A proline in one of the target's helices offered a small, rigid, nonpolar knob at this site, next to a loop carrying a second proline and a valine. The target was an NAD(P)-dependent oxidoreductase from Cryobacterium glaciale, and the binder was a 94-residue helical minibinder. Every structure and outcome here came from a model's prediction, not from an experiment.

Target sequence: MEMHVGVIGLGTMGKTLTESLIAEEHAVAVWDRHPEKVATTGMIGASPSVSARQVAEVSDIVFLALPNADAVREVVLDPEVGVLAGLRAGSILIDMSTASPDLAVELSDAVTARGEGRRYVDAPV

Starting binder: GPEYDKLVKEYEENIKKAKTKREKRRVAMGYLIVFAAKARKYAGDKELARSYIKIMVKALKKYQGPSIDELERFARDAGLSEELIEVAKEFYAQ

Modelled complex:
């Protein structure tokens, strides 16, 4: 059974992760706030997405590879197009971004409050 | 204008390089996202915004085959105004 994976943020780390996941034959949906970064990923076999929410809606595991805490908060918590709005029951949000401890607690609480087995993991690189 | 012409040329070249139907759909989706973003950016230039919406809808119909509801959701998630969403629906009906 193939795992459906989301990658949000297509800087160096996110791009490298996407390439690795595709090489392992996972289905990978991707998004970045810069649409030109998303556009080129279809050629390497990723599924470009119009929003972070759309990535979350089709993924069992979602990786955040964003440059800073402000970007993470903005991308995760937007009520219309943010990651949290699209997280599926039982899915896992893995935050690989440079995190603050306070933000990690805030996001963990927000994901847990959505219930239904949703999990947040703080995994900074 | 020259930005539009360059982007459309890039889109056409990269679609041509894609070999399978699945690859073409993925490449097209990437450019659909860019066309929507450009229509949003240039919303104050009605002719240019409409040009980006037209090619977006043409590409959507060719490679994704969406329902009108799916088109509307895509356009809304891409941040298009209600006015530009209605333009997209007009082109879809053609």
């Amino acid at each position: 059974m193939e795992m459906h994976v989301g990658v949000i943020g297509l800087g160096t780390m996110g791009k490298t992760l996407t390439e690795s996941l595709i090489a392992e034959e996972h289905a990978v949906a991707v998004w970045d706030r810069h649409p030109e970064k998303v556009a080129t990923t279809g050629m390497i076999g990723a599924s470009p997405s119009v929003s972070a929410r759309q990535v979350a809606e089709v993924s069992d595991i979602v990786f955040l590879a964003l440059p800073n805490a402000d970007a993470v908060r903005e991308v995760v918590l937007d009520p219309e197009v943010g990651v949290l709005a699209g997280l599926r029951a039982g899915s896992i949000l893995i935050d690989m971004s440079t995190a603050s401890p306070d933000l990690a607690v805030e996001l963990s609480d927000a994901v847990t409050a959505r219930g239904e087995g949703r999990r947040y993991v703080d995994a900074p690189v | 204008g020259p930005e539009y012409d360059k982007l459309v040329k890039e889109y056409e070249e990269n679609i041509k390089k894609a070999k399978t139907k699945r690859e073409k759909r993925r490449v097209a989706m990437g450019y659909l996202i860019v066309f929507a973003a450009k229509a949003r950016k240039y919303a104050g230039d009605k002719e240019l915004a409409r040009s980006y919406i037209k090619i977006m809808v043409k590409a959507l119909k060719k490679y994704q085959g969406p329902s009108i509801d799916e088109l509307e959701r895509f356009a809304r998630d891409a941040g298009l105004s209600e006015e530009l969403i209605e333009v997209a629906k007009e082109f879809y009906a053609q």

At the start, the binder's helix 2 laid I33, V34 and A37 against that first proline, P35, while R26, V27 and M29 met the target's stretch from G42 to P48. N14 in helix 1 touched target M43. From helix 4, F74 and D77 lay against target V50, and R73 formed a salt bridge with target E57, close to the like-charged R53. I'll call the best design at any given point the template; each variant was built on it.

Relative to the template, V34A with F74M greatly weakened the predicted association with the target. The model could no longer place the binder reliably. Binder V34 had covered target P35 and F74 had covered V50, so a shorter side chain and the loss of an aromatic ring may both have cost nonpolar contact.

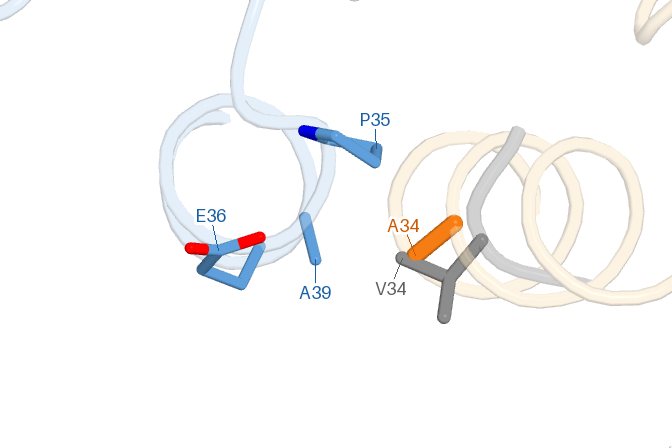
V34A near target P35, E36 and A39, with the old side chain gray, the new one orange and target residues blue. Each close-up shows one of several predicted models, with close polar atoms joined by dashes; some don't hold up in repeat predictions, and the text doesn't count them.

If I had to sum up the prediction for G30S with V34A, it'd be much worse. No dependable binding arrangement emerged. Binder G30 had only grazed target A39 and P48, and serine may have crowded that gap. V34A was shared with the previous variant, which made it a suspect, but it was never tested alone.

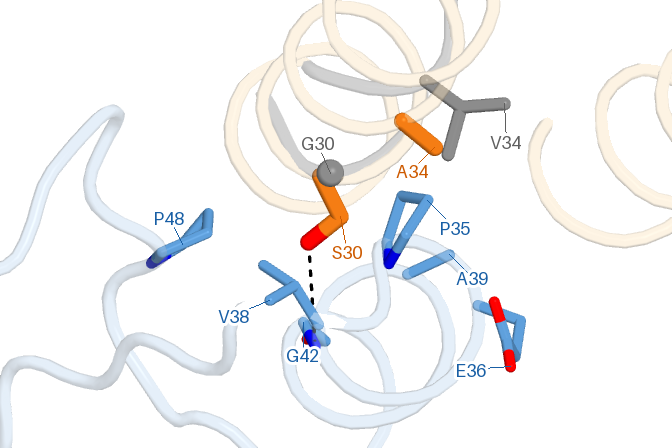
G30S and V34A near target P35, V38, A39 and P48.

Following G30R, the binder was predicted to bind far more weakly. Its placement became uncertain, this time from a single change. I inferred that glycine let helix 2 approach target A39 and P48 closely, leaving little room for a long, charged side chain.

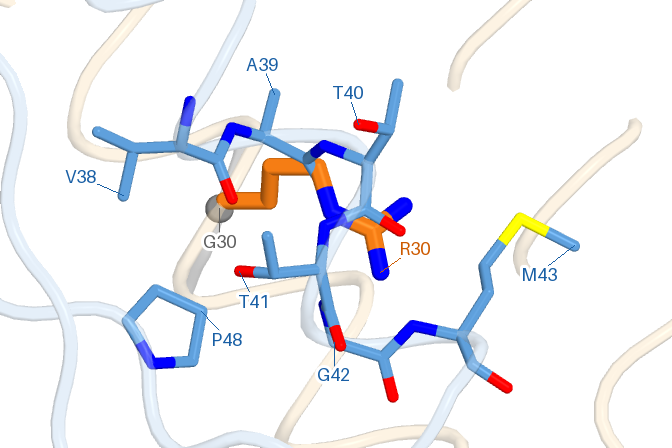
G30R laid onto the earlier pose, near target A39, G42, M43 and P48.

Compared with the template, R26T sharply weakened the modelled association. The binder's arginine had lain along target G42 and G45, whereas threonine only brushed G42, A46 and P48. Glycines leave their backbone exposed, and a short, branched residue probably lacked the reach to cover it.

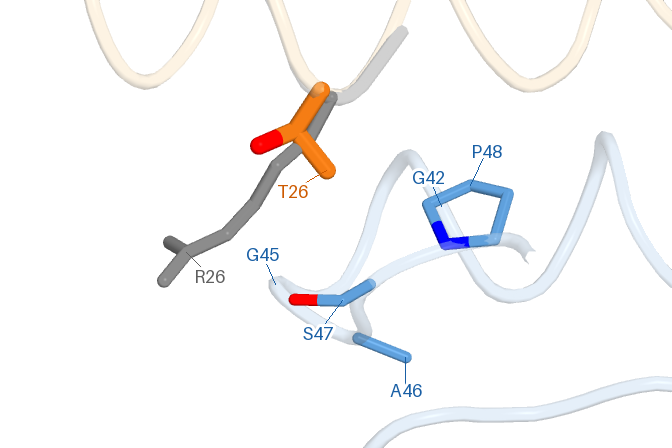
R26T beside target G42, G45, A46 and P48.

In a word, the prediction for V34Q was neutral. Glutamine kept the contact with target P35 and also reached E36 and A39. Its methylene groups plausibly stood in for valine, though the wider footprint brought no clear gain, and the template stayed as it was.

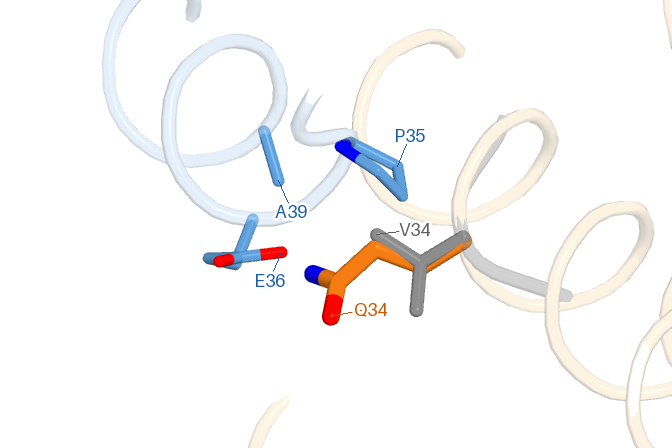
V34Q beside target P35, E36 and A39.

Following D5E with I15L, the binder was expected to bind more strongly. Neither of these helix 1 positions touched the target steadily before or after, so the contacts didn't explain it. Glutamate and leucine both favor helices more than the residues they replaced, which may have steadied the binder, but I couldn't credit either separately. Both changes went into the template.

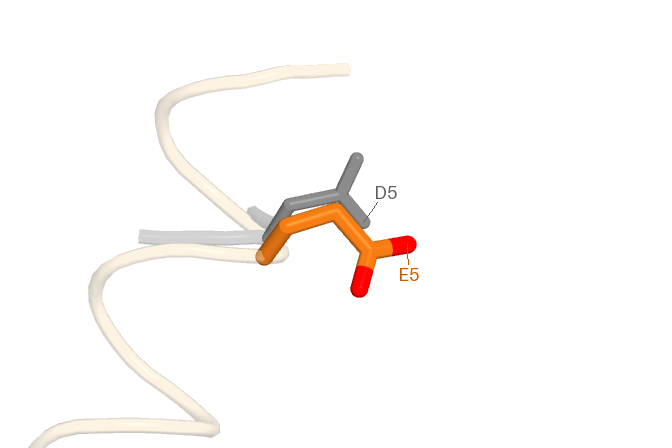
D5E, with no target residue close enough to draw.

Against the updated template, V27A with I33G greatly weakened the predicted association. The model found no convincing way to dock it. Binder V27 had touched target M43, and I33 had spanned P35, P48, S49 and V50. Glycine removed that bridging side chain and may also have loosened helix 2, although V27A could have contributed too.

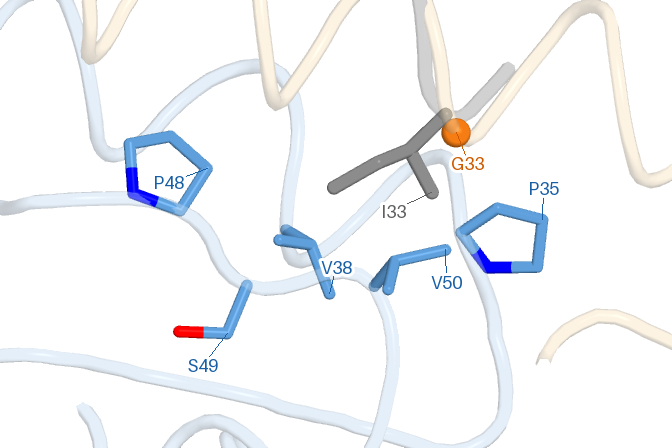
I33G laid onto the earlier pose, near target P35, P48, S49 and V50.

My summary of the prediction for D77I with A78K would be much worse. The complex lost any well-defined arrangement. In the binder's helix 4, D77 had rested against target V50 and A78 had just skimmed it. Isoleucine's branching, or lysine's bulk and charge near target R53, might have interfered; the pair didn't distinguish these.

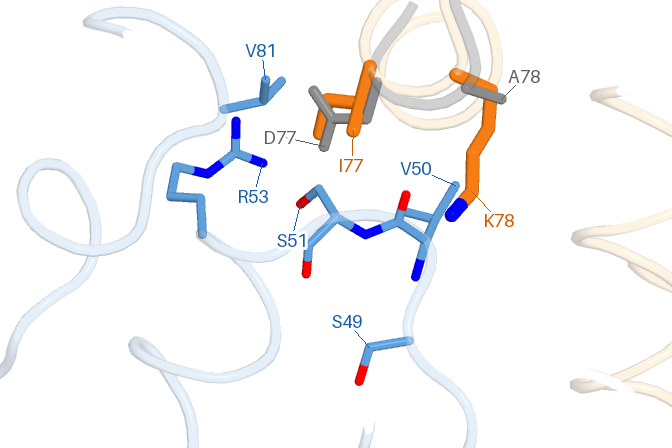
D77I and A78K laid onto the earlier pose, near target V50, S51, R53 and V81.

After N14E, the binder was predicted to bind more weakly. Glutamate still touched target M43, as asparagine had, while binder R26 lost contact with G42 and V27 lost M43. A charge may have suited the nonpolar methionine less than a neutral amide did, but the contacts didn't settle the cause.

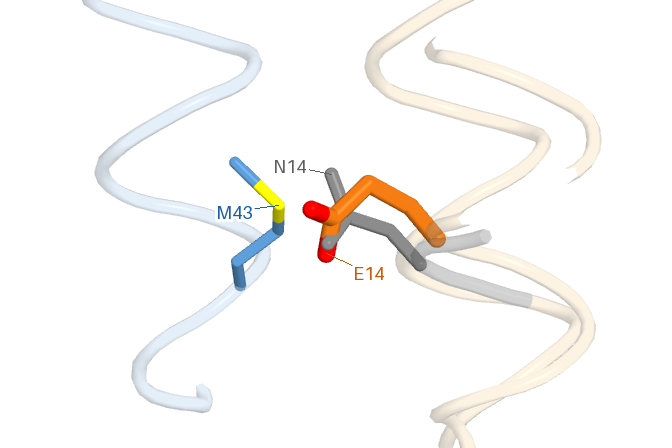
N14E beside target M43.

Relative to the template, D77M greatly weakened the computed association. Where aspartate had sat against target V50, methionine left the binder without a trustworthy position. So a greasier side chain wasn't automatically a better partner for valine. Aspartate's short length, or its negative charge in the neighborhood of target R53, may have mattered.

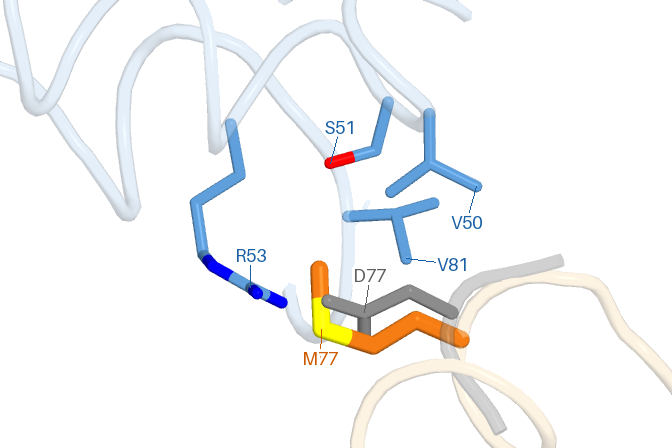
D77M laid onto the earlier pose, near target V50, S51, R53 and V81.

If I had to give the prediction for K54R with Q64F one word, it'd be neutral. Both positions were in the binder's helix 3, with no lasting target contact before or after. Elsewhere, binder R26 traded target G42 for P48, and V27 came away from M43, at no evident cost. Neither change was kept.

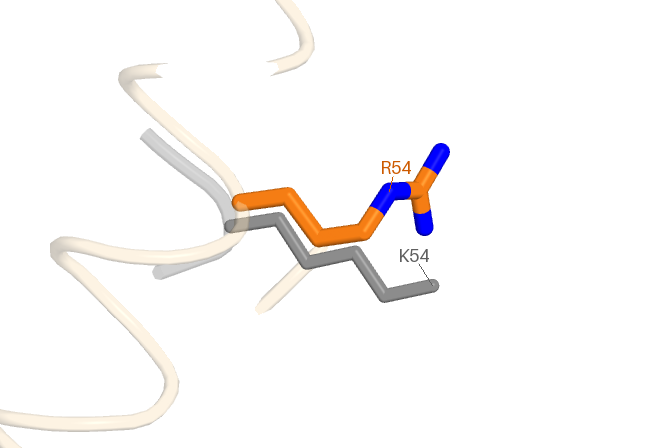
K54R, with no target residue near enough to show.

Following A37L, the binder was expected to bind much more weakly. The model couldn't settle on how the chains met. Binder A37 had fitted against target P35, and I read this as a space that suited a methyl group but probably couldn't take leucine.

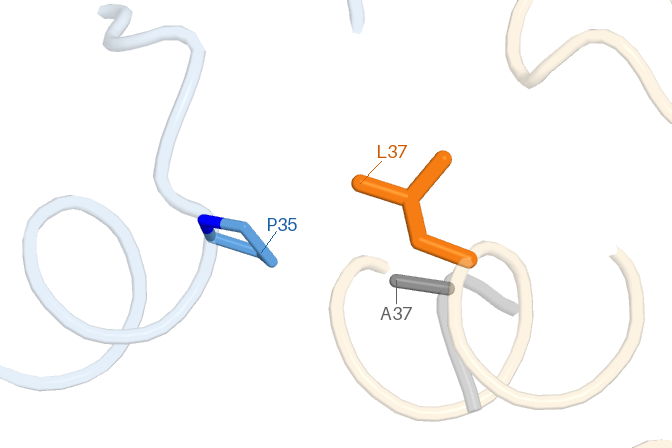
A37L beside target P35.

Set against the template, N14E with D77E strongly weakened the predicted association. Binder E14 still met target M43, and E77 kept V50 while adding a hydrogen bond to S51. The R26 contact with G42 and the V27 contact with M43 went again. The drop was larger than for N14E alone, suggesting that D77E added harm despite the new bond. Since glutamate kept the charge, aspartate's compact shape seemed to matter.

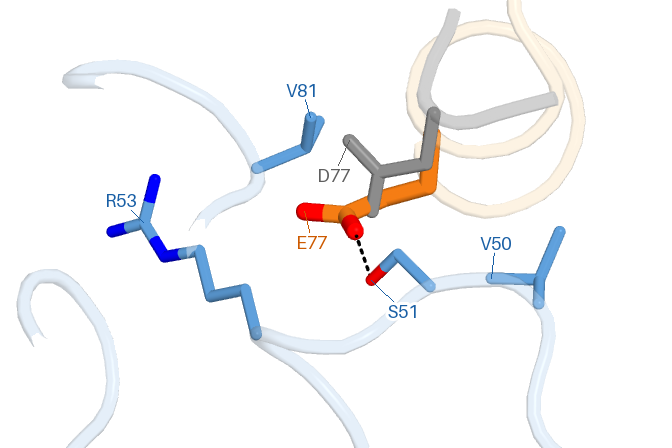
D77E near target V50, S51, R53 and V81.

Summed up in a word, the prediction for L32S was better. This helix 2 position made no steady target contact as either residue, so any effect was presumably indirect, perhaps through how the binder's helices settled together. Binder R26 moved from target G42 to P48, and V27 let go of M43. The same shift had accompanied the neutral K54R and Q64F variant, so it didn't explain the gain by itself. L32S joined the template.

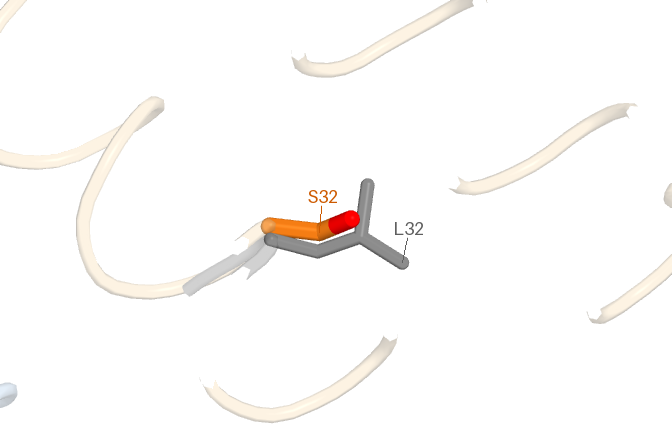
L32S, with no target residue within drawing range.

With I33Y, the binder was predicted to bind far more weakly. It also moved to a different pose: isoleucine had nestled among target P35, P48, S49 and V50, whereas tyrosine met target L17, L21 and F63. The larger ring probably didn't fit the original hollow, and the new hydrophobic contacts didn't make up for leaving it.

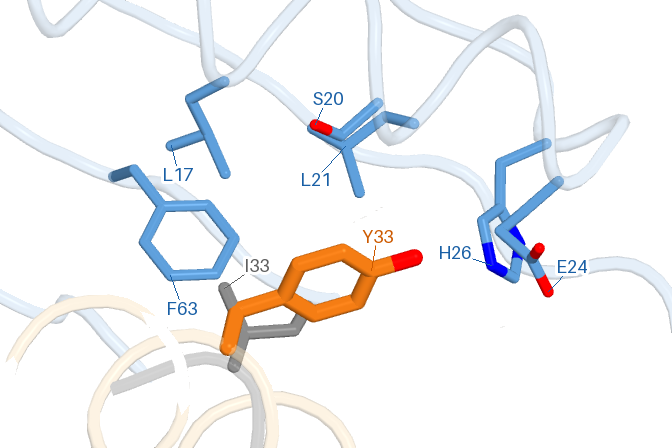
I33Y with the old binder laid onto the new pose, near target L17, L21 and F63.

Relative to the template, M29W with G30Y greatly weakened the modelled association. No credible docking remained. Binder M29 had leaned on target P48, with G30 lightly touching A39 and P48. Aromatic rings often stack well on proline, but these likely overfilled the space. That agreed with the other changes at G30, and left the effect of M29W alone unknown.

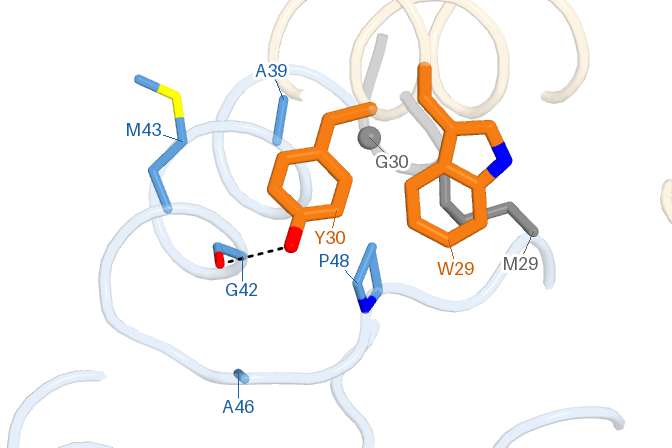
M29W and G30Y near target A39, G42, M43 and P48.

The best design overall carried D5E, I15L and L32S. Its predicted binding was far better than that of the start, and the model was confident in its interface.

Final binder: GPEYEKLVKEYEENLKKAKTKREKRRVAMGYSIVFAAKARKYAGDKELARSYIKIMVKALKKYQGPSIDELERFARDAGLSEELIEVAKEFYAQ

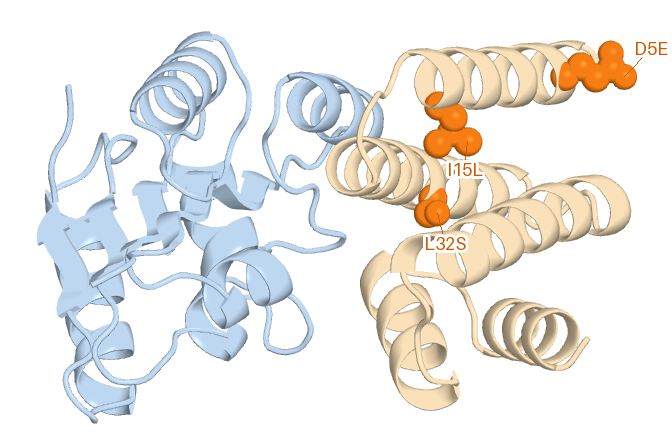
The final complex, with the target pale blue, the binder pale orange and side chains that differ from the start as orange spheres.

So what did this target want? The predictions favored a snug fit over its P35, P48 and V50. On the binder, that meant a medium-sized aliphatic residue at I33, a small one at A37 and no side chain at G30, while position 34 accepted valine or glutamine. R26 supplied the reach to the target's loop, finishing against G45 and P48 with a hydrogen bond to the G45 backbone. Short, acidic D77 lay against target V50 and V81, and neutral N14 was preferred to glutamate beside target M43. Binder M29 on P48, F74 on V50 and the R73 salt bridge to E57 completed the interface, though none was tested on its own.

The predictions argued against adding bulk at binder positions 30, 33 and 37, shortening R26, or swapping D77 for something longer or greasier. They favored keeping the contact residues and exploring the positions around them, since the gains all came from residues with no steady target contact.